# Engineering a nanobody against a ribbon-helix-helix protein

The target is a ribbon-helix-helix domain-containing protein from Rhodospirillales.

Target sequence: MLKIVCGEKPLSHRFQNIQSRLQSRNVTICGHRTSLRLEGDVWSALEEICIRENKSVHAVCELIEERRVGSSRTAAVRAYILTYFRAAASESGHVQAGHGSMKQVKNQAPASDQTCVNTEIRVNL

Starting nanobody, numbered sequentially rather than by an antibody scheme: QVQLVESGGGLVQPGGSLRLSCAASRSLASSIYTGWYRQAPGKERESVASHFYRRRLLYADSVKGRFTISRDNAKNTVYLQMNSLKPEDTAVYYCTTYDRDDFTLSWGQGTQVTVSS

Co-folded model of the target and the binder:
Amino acid sequence: MLKIVCGEKPLSHRFQNIQSRLQSRNVTICGHRTSLRLEGDVWSALEEICIRENKSVHAVCELIEERRVGSSRTAAVRAYILTYFRAAASESGHVQAGHGSMKQVKNQAPASDQTCVNTEIRVNL
Amino acid sequence: QVQLVESGGGLVQPGGSLRLSCAASRSLASSIYTGWYRQAPGKERESVASHFYRRRLLYADSVKGRFTISRDNAKNTVYLQMNSLKPEDTAVYYCTTYDRDDFTLSWGQGTQVTVSS
Repeated sequence: MLKIVCGEKPLSHRFQNIQSRLQSRNVTICGHRTSLRLEGDVWSALEEICIRENKSVHAVCELIEERRVGSSRTAAVRAYILTYFRAAASESGHVQAGHGSMKQVKNQAPASDQTCVNTEIRVNL
Repeated sequence: QVQLVESGGGLVQPGGSLRLSCAASRSLASSIYTGWYRQAPGKERESVASHFYRRRLLYADSVKGRFTISRDNAKNTVYLQMNSLKPEDTAVYYCTTYDRDDFTLSWGQGTQVTVSS
């Protein structure tokens, strides 16, 4: 039986409206107030980390700064955020998010055309 | 500081359903996060359901397909619908929210859910 998702999109991925406009907010790092410029969705991701870790934005930014080597502060923050969420990724999470089903202009075949054929060949040997 | 008050807990048999409510003292429209945590005796507090702004709803694996978080902004209330309850769902359930302007989490005092066979 196919999964039924009433009123919401099914497993297929739906492109979200990405908030990529830069926003500046003040943070305190090692006792110094500074301005941090990040995209709106990057701010949301950083704040999610703060909520999960039960730490202020200031405290998380300070921890990132203590480990920053050879990059800008904003680059270090973005890399930390990416690494944080990649560490939590799982194959079931990718499936639930619909990864591997993005529609392509190039007519790339969805998994259903190719996956079923390859899976069944083993049985006939 | 936003104050949160949970209600709707109680005693229920396995397979039953409960709906928890979390009333907020101020508008939740500006909150980037609402969620439910639970803590069973002798265990660490764990996230059960989360709604981060602009993200899909997230659930602990142990409750997927059985629990649903939702919210009614007109009533400033967050809900947790709990279906097909199991004894391992027994815990104190806490509502929480985050306000970006304060960089502050607010927690409710909790409501007890007991699933007993």

Every structure and every change in binding described here comes from a computer prediction, and none has been measured.

## Around target Glu47 and Ile51

The first mutant is R100K. In the binder's CDR3, Arg100 forms a salt bridge with target Glu47, hydrogen-bonds to target Ser44 and lies against target Arg25 despite their like charges. Predicted affinity is lower, so the starting sequence remains the working design. The mutant cannot be placed reliably on the target. Since lysine keeps the charge, the site probably depends on arginine's flat guanidinium group, which can serve several partners at once.

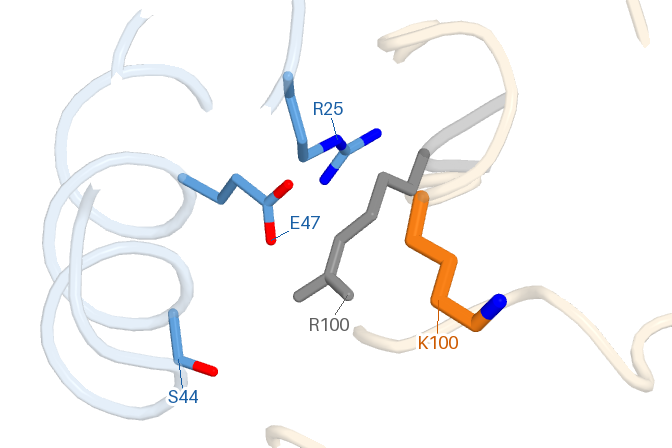
R100K, with the old side chain in gray, the new one in orange, and target Arg25, Ser44 and Glu47 in blue. Throughout, dashed lines are the polar contacts of just the one model drawn; the text follows the consensus of the predictions, so the two can differ.

Y33R replaces a CDR1 tyrosine that rests on Ile51, in a target helix. The result is lower predicted affinity, again with no dependable binding pose. A charged group is plausibly a poor substitute for a ring against this hydrocarbon side chain.

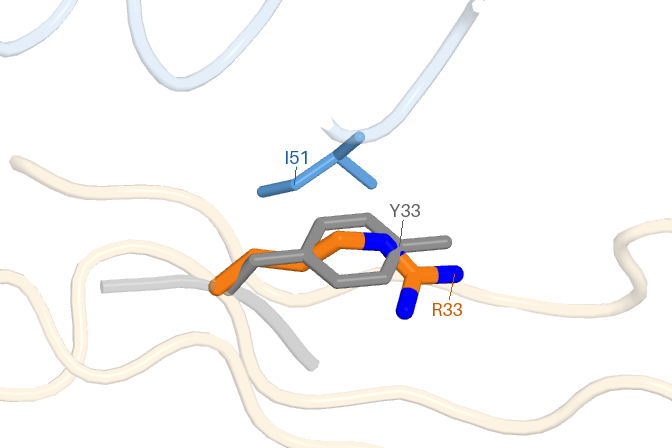
Y33R beside target Ile51.

## CDR3 and the flanks of the site

T104E changes a CDR3 threonine that has no stable contact with the target. Predicted affinity is higher, and this mutant becomes the working design. Glu104 finds no lasting partner either, but the binder shifts, bringing its Tyr53 against target Ser44 and its Phe103 against target His58. The benefit therefore seems indirect.

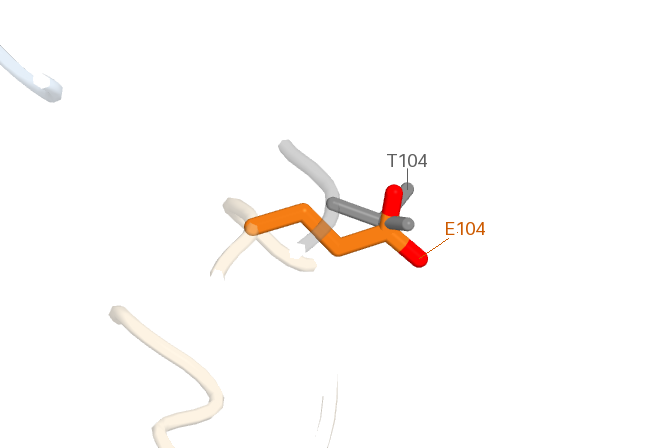
T104E, with no target residue near enough to draw.

R54Y/R100Y exchanges two binder arginines for tyrosines. Arg54, in CDR2, pairs with target Asp41 and hydrogen-bonds to the backbone of target Asn17, while Arg100 engages target Arg25, Ser44 and Glu47. Predicted affinity is far lower, and no convincing complex emerges. Tyrosine can preserve neither salt bridge, which is a likely cause, although this mutant cannot separate the two positions.

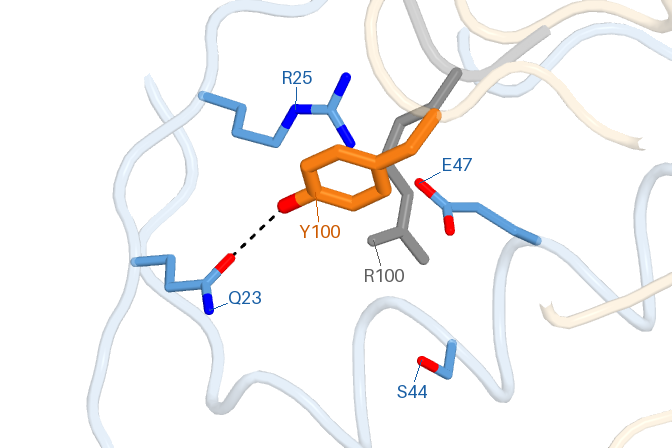
R100Y among target Gln23, Arg25, Ser44 and Glu47.

D99Y/F103Y also introduces two tyrosines. Binder Asp99 has no regular partner, whereas binder Phe103 lies against target Arg25, Val57 and His58. This pair gives much higher predicted affinity, and both mutations are kept.

Tyr103 retains the old ring's contacts, adds a hydrogen bond to the backbone of target Asn26 and pairs its own backbone with that of target Val57. As the binder resettles, its Glu104 reaches target Ser56, and its framework Trp107 touches and hydrogen-bonds to target Asn54. Meanwhile binder Phe52 leaves target Arg52, and binder Arg55 leaves target Glu48. The new hydroxyl at 103 is an attractive explanation, but Tyr99 may contribute even without a steady contact.

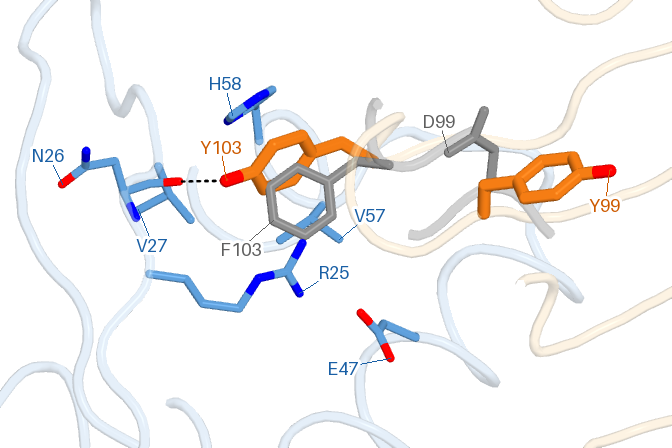
D99Y/F103Y with target Arg25, Asn26, Val27, Glu47, Val57 and His58.

## The helix face from target Glu47 to Arg52

F52W/Y98G enlarges one binder ring and removes another. Phe52 sits against target Glu48 and Ile51, and Tyr98 against target Glu47 and Ile51. Predicted affinity is far lower than for the working design, and the binder's placement becomes uncertain. Glycine could leave a cavity and loosen CDR3, or tryptophan could crowd the helix.

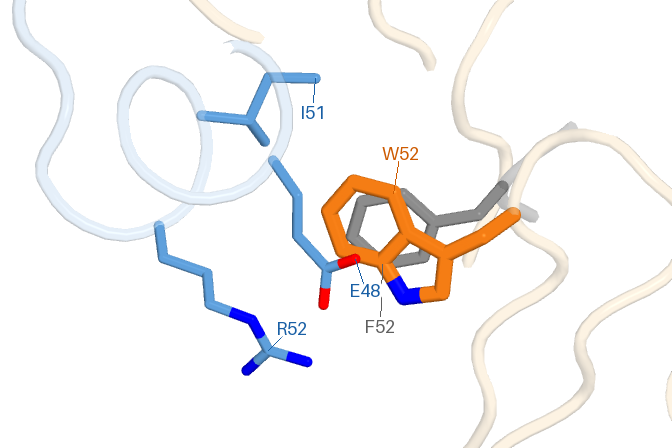
The F52W mutation of F52W/Y98G, near target Glu48, Ile51 and Arg52.

F52W alone changes the ring on target Glu48 and Ile51 while leaving binder Tyr98 intact. Predicted affinity is essentially unchanged, and Phe52 stays. Tryptophan touches the same two residues, so there appears to be room for it. This points to Y98G, alone or in combination, as the source of the preceding loss.

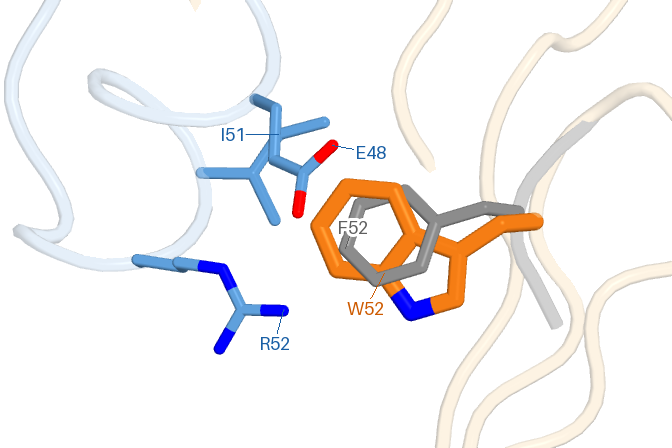
F52W alone, with target Glu48, Ile51 and Arg52.

L58E/Y98F alters a CDR2 leucine that only grazes target Arg52, along with the binder tyrosine on target Glu47 and Ile51. Predicted affinity comes out higher, and both mutations join the working design. In an adjusted pose, Glu58 forms a salt bridge with target Arg52, though it also approaches the like-charged target Glu48. Phe98 keeps the tyrosine's contacts, and binder Leu105 now reaches target Asn54. The new charge pair may drive the gain, but a more hydrophobic ring at 98 could help too.

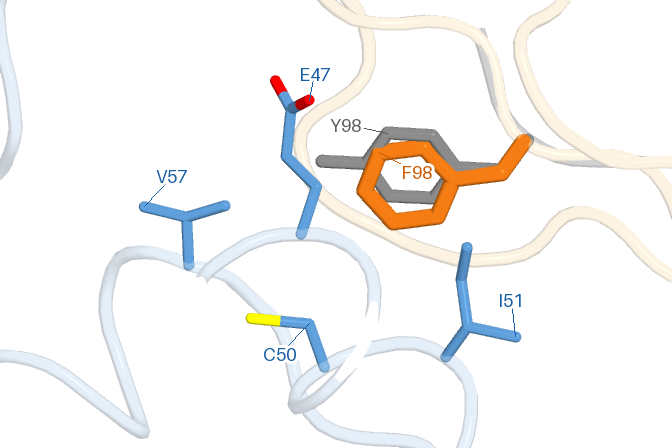
Y98F with target Glu47, Cys50, Ile51 and Val57.

## CDR1, CDR2 and their neighbors

Y33F/R54G removes the hydroxyl from a binder ring on target Ile51, together with the binder side chain that holds target Asp41 and Asn17. Predicted affinity holds about level, and neither mutation is adopted. The pose moves, with Phe33 still on Ile51 and Gly54 making no persistent contact. Unless the mutations offset each other, the bridge to Asp41 is dispensable, which suggests that R100Y was the main liability in R54Y/R100Y.

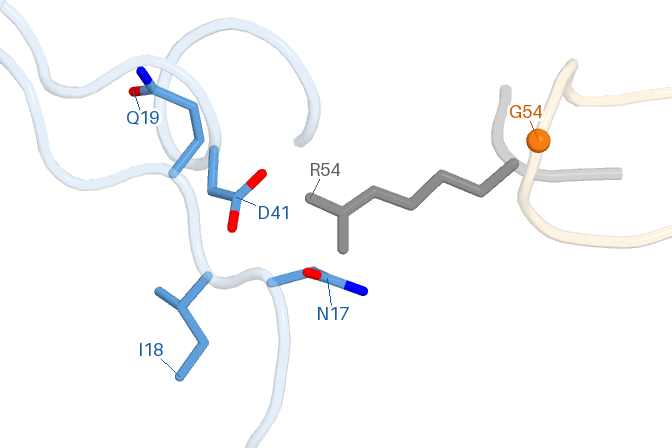
R54G near target Asn17, Ile18, Gln19 and Asp41.

F52W is now made in the design carrying L58E/Y98F, where binder Phe52 still touches target Glu48 and Ile51. Again predicted affinity is about the same, and phenylalanine is retained. The binder shifts and the larger ring also reaches target Arg52, showing that an added contact need not bring a predicted gain.

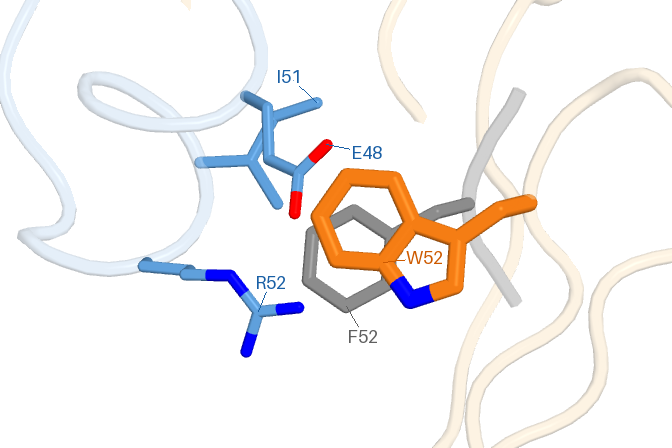
F52W beside target Glu48, Ile51 and Arg52.

I32K/L105M replaces binder Ile32, which leans on target Glu47, and binder Leu105, which lies against target Ile51 and Asn54. There is little change in predicted affinity, so the working design stands. Lys32 only brushes Glu47, and Met105 keeps Ile51 but loses Asn54. In the altered pose, binder Arg55 takes over from binder Arg56 in pairing with target Glu48, and binder Asp101 pairs with target Arg25. These gains and losses may roughly cancel.

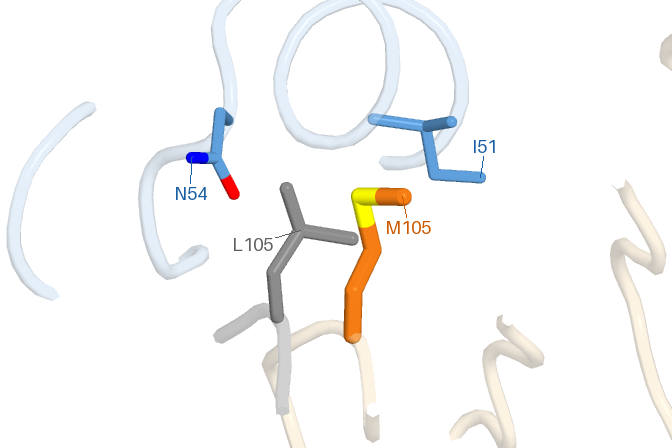
L105M with target Ile51 and Asn54.

T34V swaps a hydroxyl for a methyl group at a CDR1 position with no consistent target contact. Predicted affinity is similar, and the mutation is left behind. Valine has no steady partner either. The pose shifts and binder Arg55 again replaces binder Arg56 opposite target Glu48, apparently an even trade.

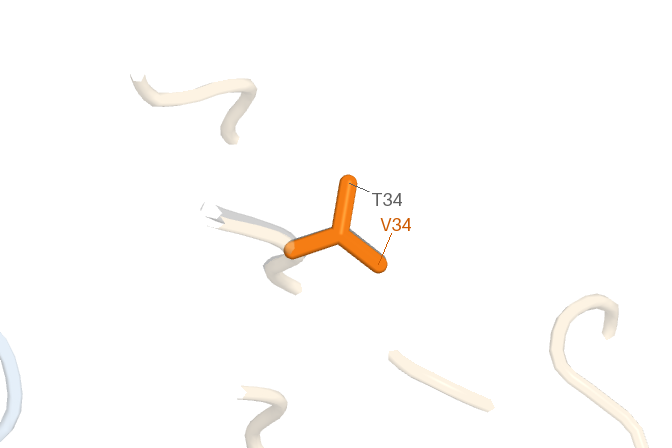
T34V, with no target residue close enough to show.

## CDR3 and the adjoining loops

Y53G/R100M changes binder Tyr53, now only skimming target Ser44, and binder Arg100, which holds target Ser44 and Glu47 and meets target Arg25 through both side chain and backbone. Predicted affinity is much lower. The binder moves, Gly53 has no stable contact, and Met100 keeps only its backbone hydrogen bond to Arg25. Binder Tyr103 also slips off Arg25. Loss of arginine's polar contacts would fit every substitution tried at 100, though a more flexible CDR2 may add to the cost.

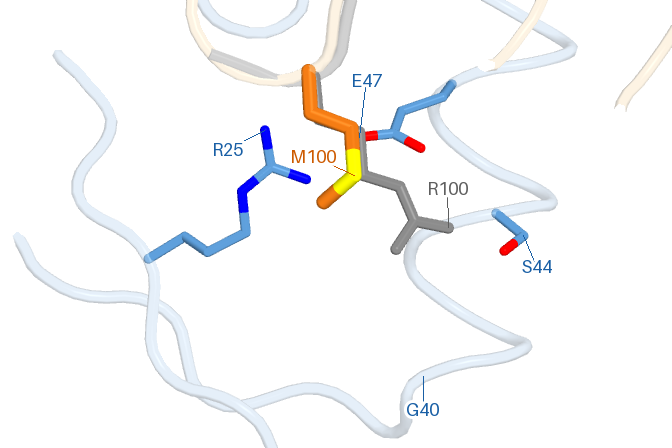
R100M among target Arg25, Gly40, Ser44 and Glu47.

F52Y/E104S adds a hydroxyl to the binder ring on target Glu48 and Ile51, and shortens the binder side chain on target Ser56. The mutant has lower predicted affinity. Both new residues keep their predecessors' partners, but the pose shifts and binder Tyr103 loses target Arg25. The contacts do not reveal which mutation is responsible.

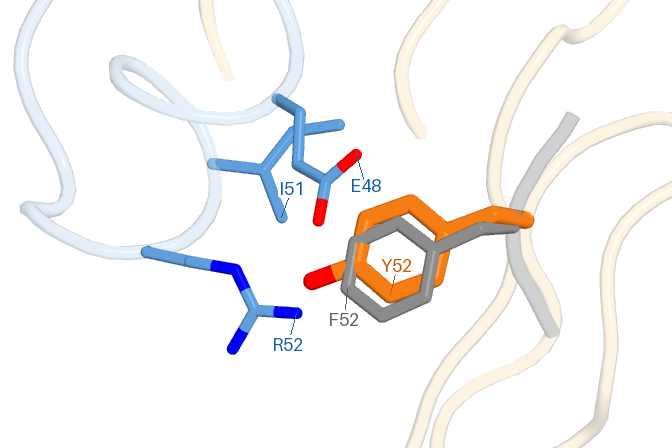
F52Y with target Glu48, Ile51 and Arg52.

I32Y/L105W puts aromatic rings in place of binder Ile32, on target Glu47, and binder Leu105, on target Ile51 and Asn54. Far lower predicted affinity follows, with no trustworthy pose to inspect. Excess bulk at either position is a reasonable suspicion.

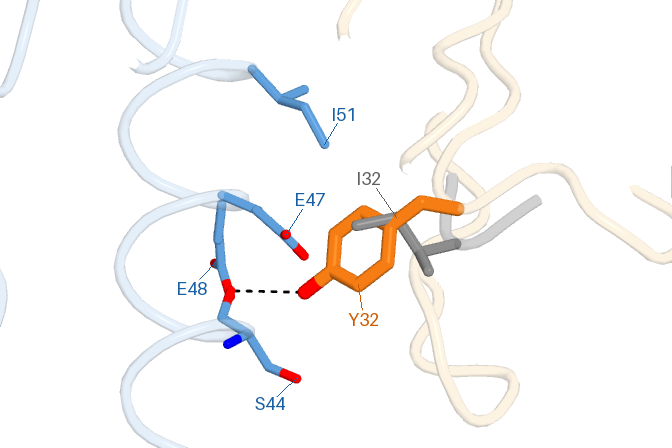
I32Y near target Ser44, Glu47, Glu48 and Ile51.

L105W by itself replaces the leucine on target Ile51 and Asn54. Predicted affinity is again far lower. Tryptophan keeps both partners and also touches target Lys55, hydrogen-bonding to its backbone. However, the binder is displaced, so that its Glu58 loses the bridge to target Arg52 and its Phe98 leaves target Glu47. Since methionine is tolerated here, the broad, rigid ring probably gains its local contacts at the expense of the overall fit.

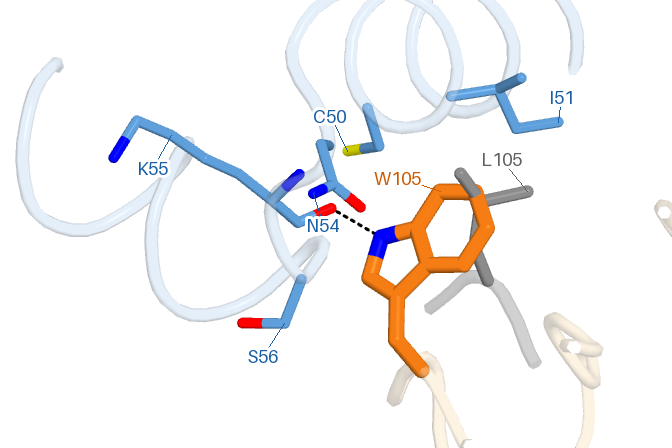
L105W with target Cys50, Ile51, Asn54, Lys55 and Ser56.

Y103H replaces the binder tyrosine that lies against target Arg25, Val57 and His58 and hydrogen-bonds to the backbone of target Asn26. Predicted affinity is lower. Histidine preserves the contacts with Val57 and His58, including the backbone pairing, but loses Arg25 and Asn26, presumably because it is too short to span the site. As the pose shifts, binder Arg100 loses its backbone bond to Arg25, and target Glu48 passes from binder Arg56 to binder Arg55.

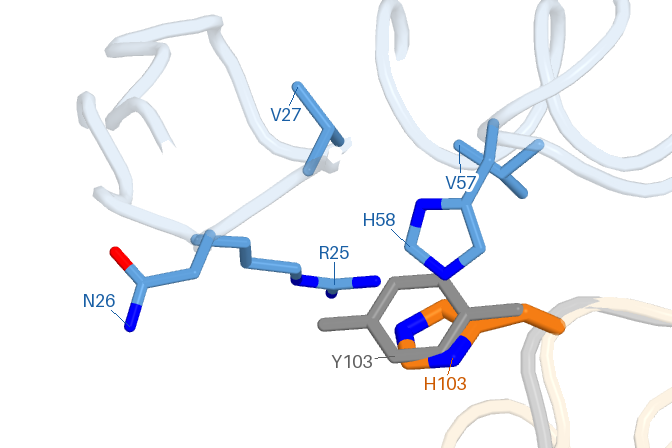
Y103H with target Arg25, Asn26, Val27, Val57 and His58.

## The whole interface

The best design carries L58E/Y98F/D99Y/F103Y/T104E, and its predicted affinity is far higher than that of the starting nanobody.

Final sequence: QVQLVESGGGLVQPGGSLRLSCAASRSLASSIYTGWYRQAPGKERESVASHFYRRRLEYADSVKGRFTISRDNAKNTVYLQMNSLKPEDTAVYYCTTFYRDDYELSWGQGTQVTVSS

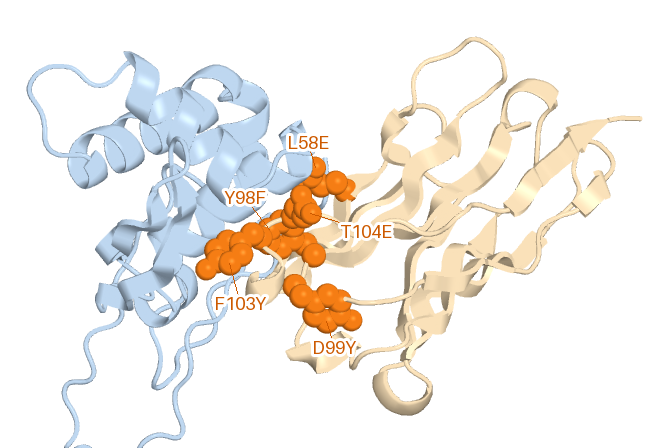
The final complex, with the target in pale blue, the binder in pale orange and the side chains that differ from the start as orange spheres.

The predictions favor a hydrophobic cover over target Ile51, made of aromatic rings at binder positions 33, 52 and 98 and a leucine-sized side chain at 105. Phe33, Trp52 and Met105 are tolerated without evident benefit. Beside this patch, they favor arginine at binder position 100, linking target Arg25, Ser44 and Glu47, and tyrosine at 103, spanning from target Val57 and His58 to the Asn26 backbone.

At the rim, they favor binder Glu104 and a glutamate at binder position 58 facing target Arg52, although Glu58, like Tyr99, is tested only as part of a pair. The salt bridge from binder Arg54 to target Asp41 appears optional.

The changes to avoid in the binder are replacing Arg100, even with lysine, and placing arginine at 33, histidine at 103, tryptophan at 105 or, probably, glycine at 98. Extra bulk around the target helix brings no predicted gain, even where it adds contacts.